# Designing a minibinder against a bacterial toxin 28 domain

The binder covered a mostly helical surface of a bacterial toxin 28 domain-containing protein. One end of this surface held a hydrophobic patch of isoleucine, valine and tyrosine ringed by lysines, while the rest mixed acidic, basic and polar side chains with a few nonpolar ones.

Target sequence: MKAANKIKYIESLLTPAQKKSIKRIDNNIQDHLTDGDFSGTKRDLEGNPVPKKGQPGKYWNHLDEMLNTYQSLNNSTRSIENSLTNPNLDKKVRVYLESKLKEANLQINKIEDLFDDYGGIQNWIKK

Starting binder, 65 residues: PPSPFAGLTQREQDLIQQFLFALELLQALGGASPEEALEVFRFMNARRRRDRYDRYDDDYYRRRR

Predicted complex (target, then binder):
């Protein structure tokens, strides 16, 4: 637990907004960016959605969930990028935020890559 | 050309990224042993699993997100 206490200390220096953005990124990666989320979105893009078990004629909307996840990640990374513009940011907090930003951007790139063969993700984002 | 990660599931890639996050963070704190990085990785992973479990019970039946 000694090394974990060092991490808890850095996390105690995070603002509520920083904590919220980090938690949102972690939740999206864990809950909404599984293999099934990617494969289900691909099926939607090809017009072959996953049927809901036991509900004839009902289908999952993985595409809608993926687009919501994409926007949530972009909102979270923008908030972290804004924090990183502060030249007086604690050095350890900066490392924490930069590492989290790398993790989130990797996922954003994976999502964008998924849409490349279907006209690009911007064609699917409403408004 | 295939990367070392090309055949990995999203879950496996996420675990690797989580471990690399712990390692980078400990290096910024003055260096890390593999044991320390693994300790932090286990701590963060257990915390994520606990949060997922609580939300999964709630969101799965009420909101789906």
């Amino acid at each position: 637990m000694k090394a974990a206490n060092k991490i808890k200390y850095i996390e105690s220096l995070l603002t509520p907004a920083q904590k919220k953005s980090i938690k949102r990124i972690d939740n999206n990666i864990q809950d909404h960016l599984t293999d099934g989320d990617f494969s289900g979105t691909k099926r939607d893009l090809e017009g072959n959605p996953v049927p809901k078990k036991g509900q004839p004629g009902k289908y999952w909307n993985h595409l809608d969930e993926m687009l919501n996840t994409y926007q949530s990640l972009n909102n979270s990374t923008r908030s972290i990028e804004n924090s990183l513009t502060n030249p007086n940011l604690d050095k350890k907090v900066r490392v924490y935020l930069e590492s989290k930003l790398k993790e989130a951007n990797l996922q954003i790139n994976k999502i964008e890559d998924l849409f490349d063969d279907y006209g690009g993700i911007q064609n699917w984002i409403k408004k | 050309p295939p990367s070392p990660f090309a055949g990995l599931t999203q879950r496996e890639q996420d675990l690797i990224q989580q471990f690399l996050f712990a390692l980078e963070l400990l290096q910024a704190l003055g260096g890390a042993s593999p044991e320390e990085a693994l300790e932090v990785f286990r701590f963060m992973n257990a915390r994520r699993r606990r949060d997922r479990y609580d939300r999964y019970d709630d969101d799965y039946y009420r909101r789906r997100r």

All structures and binding outcomes here were computed, not measured. Each candidate was built from and compared with the reference, the best design up to that point. Substitutions always refer to the binder.

## 1. A32P

Binder Ala32 sat in a loop with no lasting target contact. Proline ranked worse. The complex could not be modelled reliably, but proline's rigid backbone may have suited the turn between the first two helices poorly.

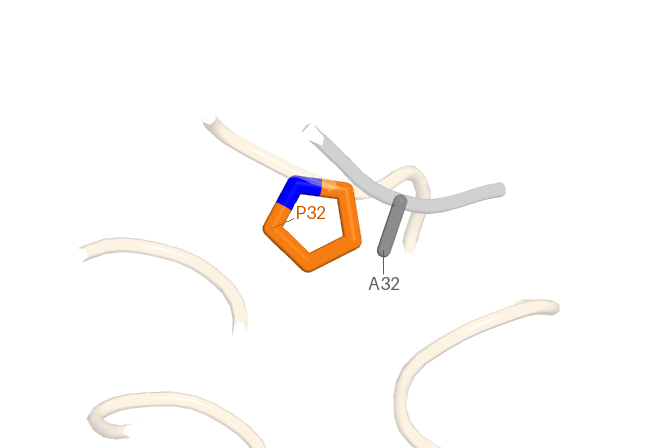
A32P, with the old side chain gray and the new one orange; target residues, blue in close-ups, were too distant to draw. Dashes in these pictures mark polar contacts in a single prediction; some don't hold up in repeat predictions, and the text doesn't count them.

## 2. M44R

Met44, in binder helix 2, rested against target Ile7. Arginine left the ranking about the same and was not kept. Its contacts were unknown because the binder's placement was uncertain.

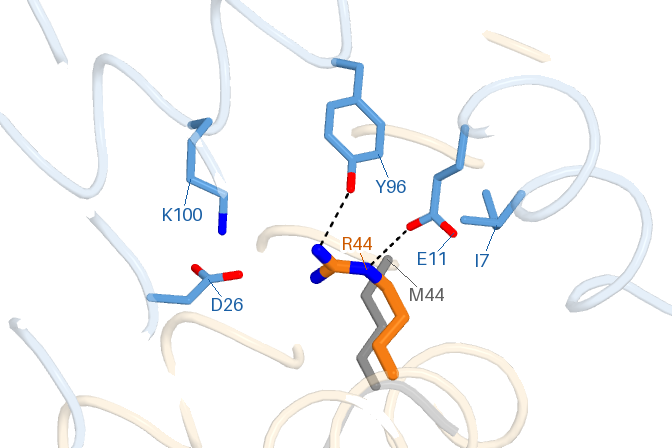
M44R with target Ile7, Glu11, Asp26, Tyr96 and Lys100.

## 3. R11G

Arg11, in binder helix 1, only grazed target Asp35. Predicted binding hardly changed with glycine, and the reference stayed. No dependable model emerged, though the result fitted a minor role for this side chain.

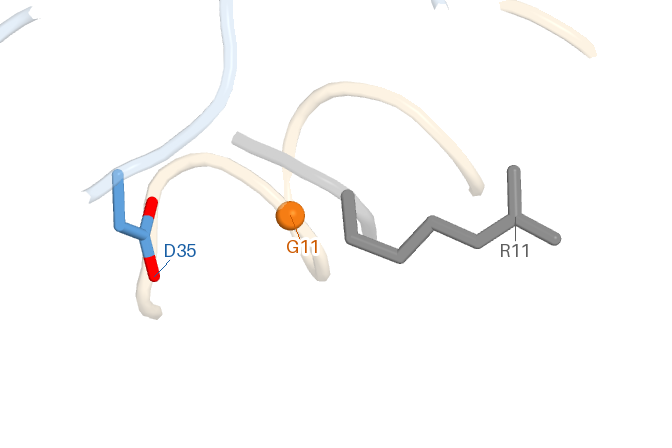
R11G with target Asp35.

## 4. R55H

Binder Arg55, late in helix 2, lightly touched target Asp31. The candidate ranked level with the reference and was set aside. The binder shifted and histidine found no steady partner, suggesting that the old contact had contributed little.

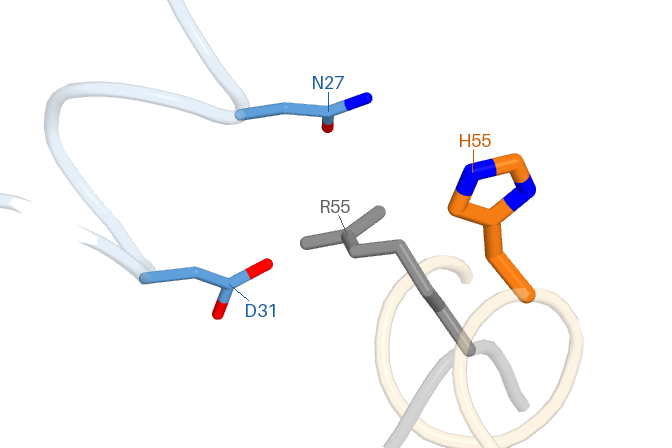
R55H with target Asn27 and Asp31.

## 5. E39W+R64W

Glu39, in binder helix 2, lay against target Ala3 and hydrogen-bonded to the backbone of Ala3 and Ala4. Binder Arg64, in helix 3, had no regular contact. The two tryptophans were predicted to weaken binding and were dropped. Losing the hydrogen bonds was one possible cause, but the structure was uncertain and neither substitution was tested alone.

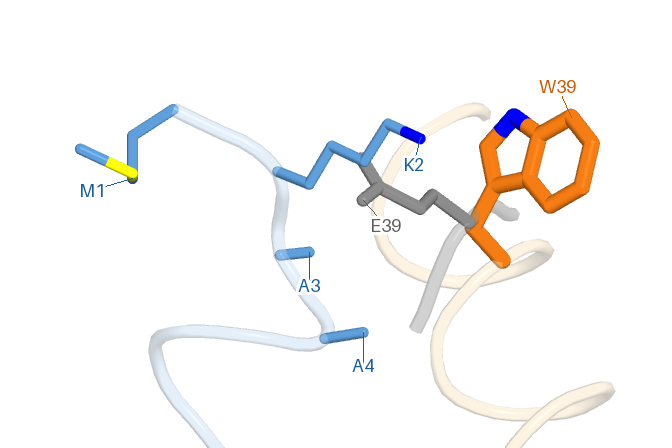
E39W with target Met1, Lys2, Ala3 and Ala4.

## 6. E39G+R47S

This candidate replaced binder Glu39, with its bonds to the target backbone, and Arg47, which formed a salt bridge from helix 2 to target Glu11. It was predicted to destabilize the complex and was discarded. No trustworthy pose resulted, perhaps because helix 2 had lost two polar attachments at once.

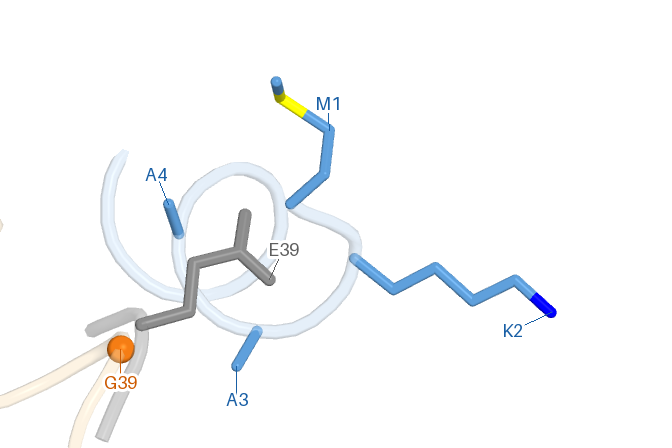
E39G with target Met1, Lys2, Ala3 and Ala4.

## 7. E39V+R52H

Binder Glu39 bonded to target Ala3 and Ala4, while Arg52, farther along helix 2, touched target Gln30 and paired with Asp31. Replacing both made little difference to the ranking, so the reference stood. Although the pose was doubtful, this suggested that neither original residue was indispensable.

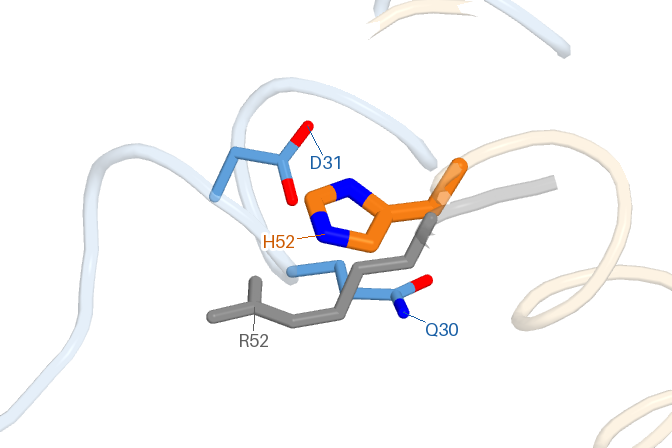
R52H with target Gln30 and Asp31.

## 8. F43L+R65N

Phe43, in binder helix 2, leaned on target Ala4 and Lys8, and the binder's terminal Arg65 brushed target Glu65. The pair was about neutral for predicted binding and was not adopted. Leu43 kept both neighbours, apparently standing in for the ring, although the binder moved and its Met44 left target Ile7.

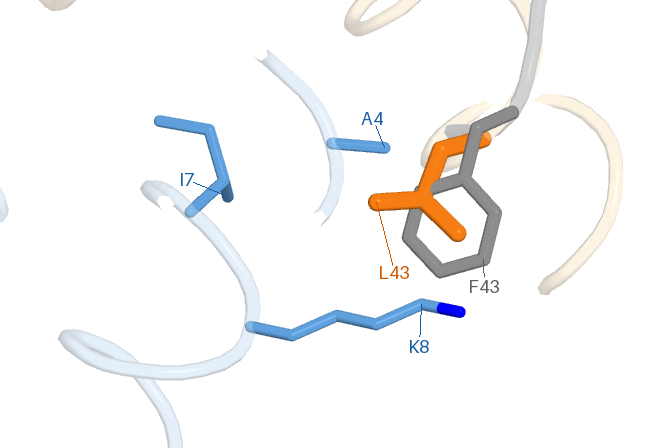
F43L with target Ala4, Ile7 and Lys8.

## 9. F43Y

This substitution added a hydroxyl to binder Phe43, whose ring met target Ala4 and Lys8. It was predicted to strengthen binding, and the candidate became the reference.

Tyr43 kept those contacts, reached target Ile7 and Glu11, and hydrogen-bonded to Glu11. A ring with a polar tip probably suited this boundary between hydrophobic and charged surface, where neither phenylalanine nor leucine could supply that bond. As the binder shifted, its Asp14 and Arg47 gained salt bridges to target Lys110 and Asp26 respectively, while its Phe21 left target Tyr96.

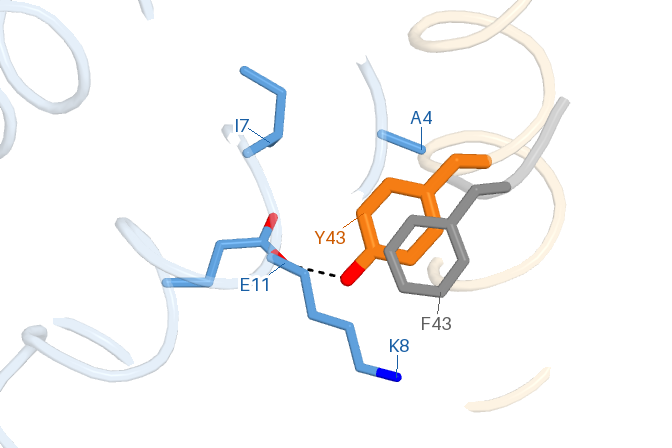
F43Y with target Ala4, Ile7, Lys8 and Glu11.

## 10. E39M+R47N

Binder Glu39 now lay against target Ala3 and Ala4, bonding to the latter's backbone, and binder Arg47 bridged target Glu11 and Asp26. Their replacement ranked worse and was rejected. The new contacts could not be established, but neutral asparagine could form neither salt bridge, a plausible cost.

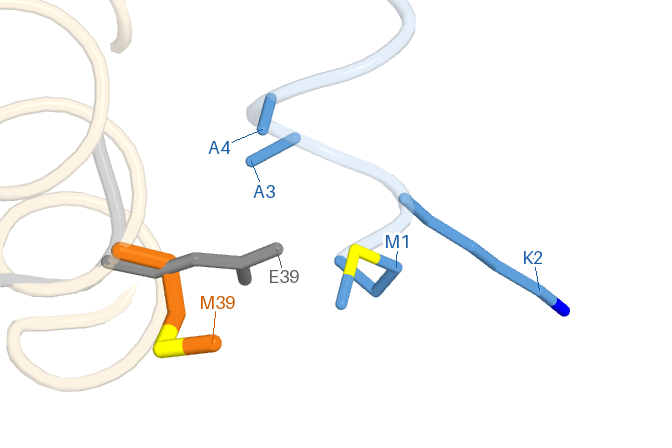
E39M with target Met1, Lys2, Ala3 and Ala4.

## 11. L29W+R47V

Leu29, at the end of binder helix 1, contacted target Ile10 and Lys92, while binder Arg47 held its two acidic partners. Predicted binding weakened, and the reference was retained.

Trp29 spread farther, adding target Lys6, Ile7 and Tyr96, but Val47 made no lasting contact. Salt bridges from binder Asp14 to target Lys110 and binder Arg55 to target Asp31 also disappeared. The lost charge pairs may have outweighed any benefit of the larger ring.

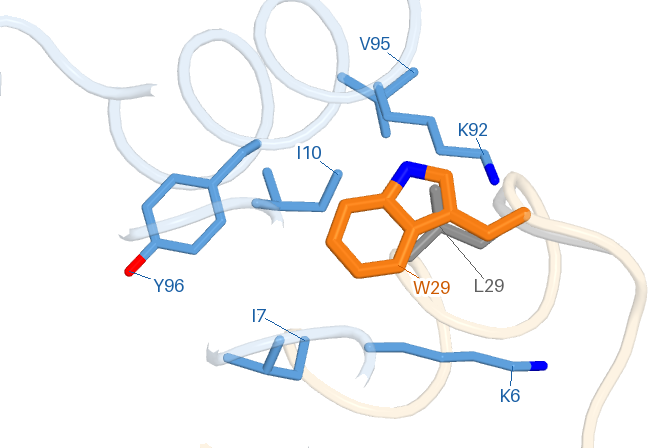
L29W with target Lys6, Ile7, Ile10, Lys92, Val95 and Tyr96.

## 12. D51R+Y56D

In binder helix 2, Asp51 skimmed target Lys23 and Asn27, and Tyr56 had no steady partner. The candidate ranked about equal and went no further. Arg51 hydrogen-bonded to target Asn27, while Asp56 stayed unengaged. That gain was possibly offset as binder Tyr43 lost packing against target Ile7 and Glu11, and binder Arg47 lost target Asp26.

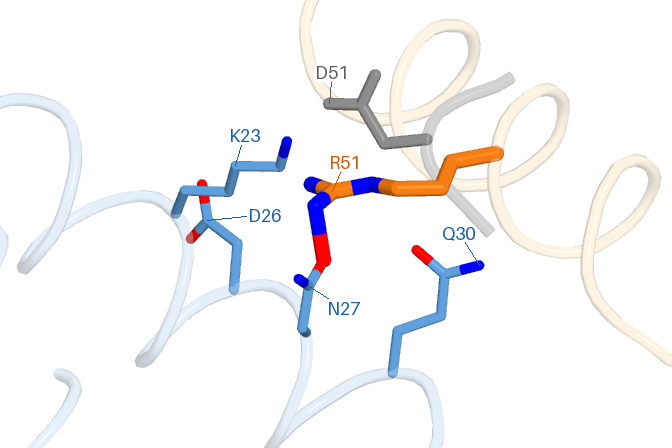
D51R, with the old binder laid onto the new pose, beside target Lys23, Asp26, Asn27 and Gln30.

## 13. T9S+F21L

Binder Thr9, in a loop, made glancing contact with target Asp35, as did Phe21, in helix 1, with target Ser99 and Glu103. Together the substitutions were predicted to stabilize the complex, and both were carried forward.

Ser9 remained marginal, whereas Leu21 settled against target Glu103. In the shifted pose, binder Leu25 reached target Ser99 and binder Arg48 reached target Gln30. The smaller leucine may have let the helices sit closer, although its effect was not isolated.

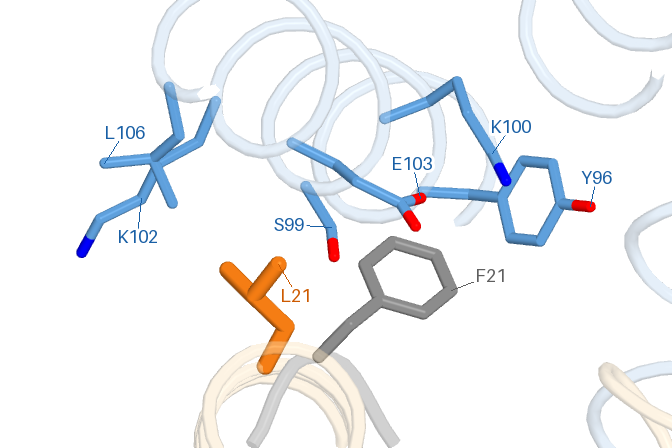
F21L with target Tyr96, Ser99, Lys100, Lys102, Glu103 and Leu106.

## 14. Q17I

Gln17, in binder helix 1, scarcely reached target Leu106 in the reference. Isoleucine ranked better and was kept. It packed against that leucine, and the binder moved so that its Gln13 hydrogen-bonded to target Lys110. A branched hydrocarbon probably matched the nonpolar spot better than an amide had.

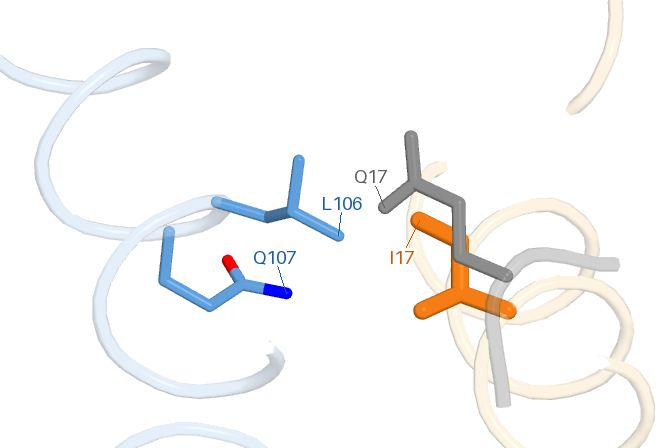
Q17I with target Leu106 and Gln107.

## 15. G31M+R47Q

Binder Gly31 lay in a loop without a regular partner, and Arg47 packed and paired with target Glu11. The complex was predicted to be less stable, so neither substitution was retained. Met31 touched target Lys6, but Gln47 was disengaged, and binder Gln18 lost its hydrogen bond to target Glu103. The missing positive charge was again a likely contributor.

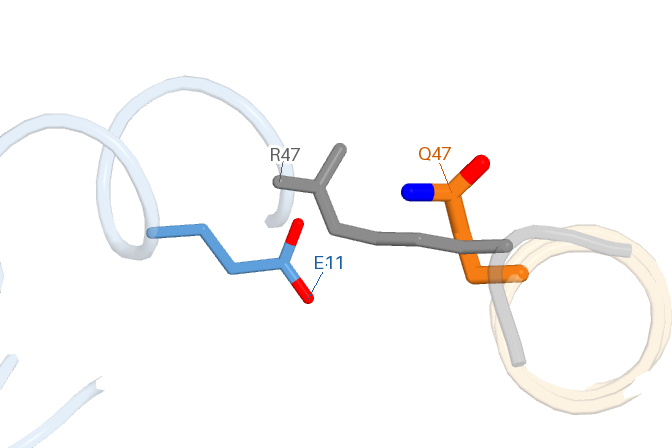
R47Q with target Glu11.

## 16. P2F+E36A

Pro2, in the binder's opening loop, had no persistent contact, while Glu36, in helix 2, rested on target Ala3. Stronger binding was predicted, making this candidate the reference.

Phe2 found no partner and Ala36 only brushed target Ala3, but binder Gly30 gained a backbone hydrogen bond with target Lys6. The new side chains' own contacts did not explain the gain, so the effect may have been indirect.

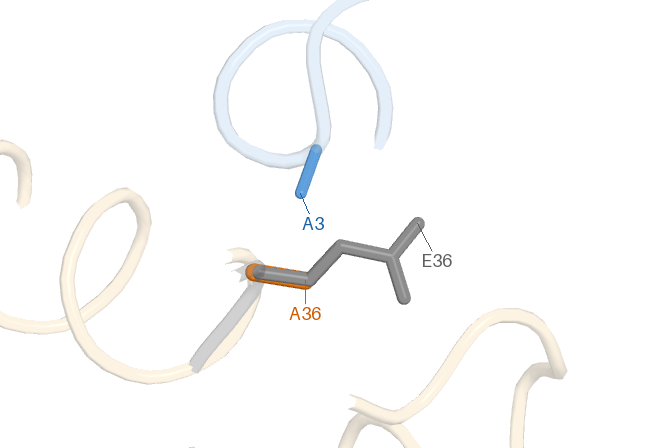
E36A with target Ala3.

## 17. A6K

Binder Ala6, also in the opening loop, had no steady hold on the target. With lysine the ranking barely moved, and alanine stayed. The new side chain was equally unengaged, and an added contact between binder Arg63 and target His32 brought no evident benefit.

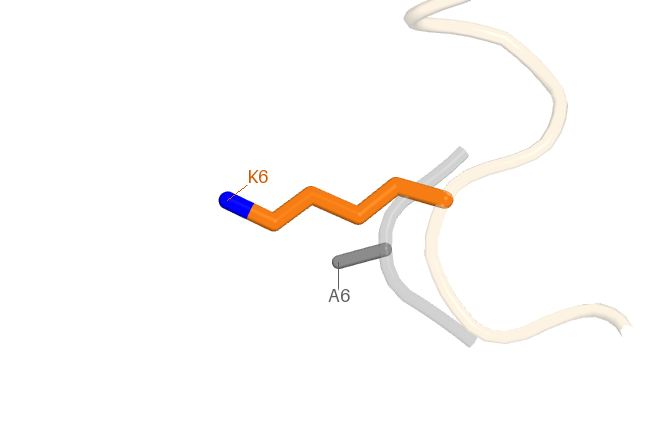
A6K, with no target residue near enough to draw.

## 18. F41V

Phe41, in binder helix 2, made no consistent target contact. Valine left predicted stability much the same and was not taken up. It too lay outside the interface, which probably explained the tolerance, although binder Gln18 lost its bond to target Glu103 and binder Met44 left target Ile7.

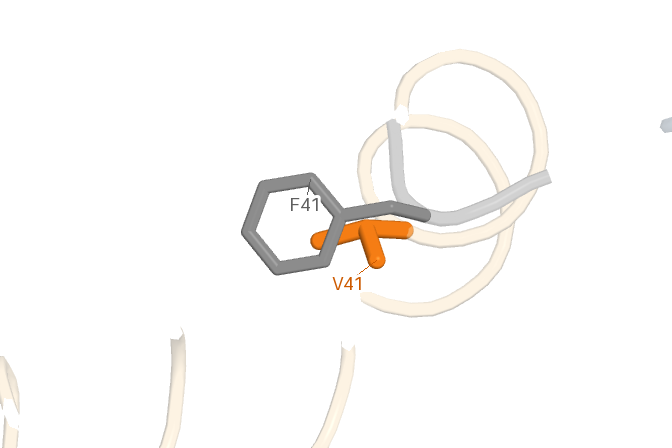
F41V, with no target residue near enough to draw.

## 19. L21Y

Binder Leu21 sat against target Lys102 and Glu103. Tyrosine ranked far worse, and leucine remained.

Tyr21 had the same neighbours, but the pose changed. Binder Gln13, Met44 and Arg52 lost their respective interactions with target Lys110, Ile7 and Asp31. Taken with the earlier phenylalanine, this suggested that an aromatic ring here was too bulky for the rest of the interface to settle.

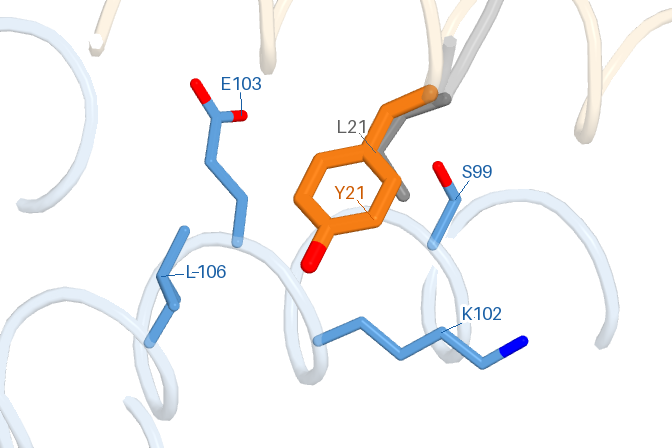
L21Y with target Ser99, Lys102, Glu103 and Leu106.

## The final design

Candidate 16 was the best overall, carrying P2F+T9S+Q17I+F21L+E36A+F43Y. It ranked far better than the start, and its interface was predicted with confidence.

Final sequence: PFSPFAGLSQREQDLIIQFLLALELLQALGGASPEAALEVFRYMNARRRRDRYDRYDDDYYRRRR

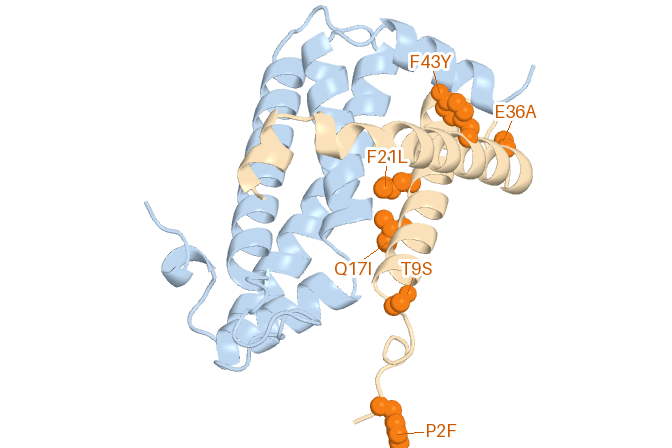
The whole final complex, with the target pale blue, the binder pale orange and side chains differing from the start as orange spheres.

## What this target wanted from a binder

On binder helix 1, the predictions favored aliphatic side chains: Ile17 against target Leu106, and Leu21 against target Lys102 and Glu103. Binder Leu25 and Leu29 covered the hydrophobic patch. Binder Gln10, Gln13 and Asp14, which were never varied, formed a polar cluster around target Lys110.

On helix 2, they favored a hydrogen-bonding ring at position 43 and a long, positive side chain at 47, both engaging target Glu11. Binder Arg48, Arg52 and Arg55 continued the charge pairing along target Asp26, Glu103 and Asp31.

The predictions argued against aromatic bulk at binder position 21, proline at 32 and removal of Arg47. Every candidate lacking that arginine ranked worse, even when it gained packing elsewhere, although each also carried a second substitution.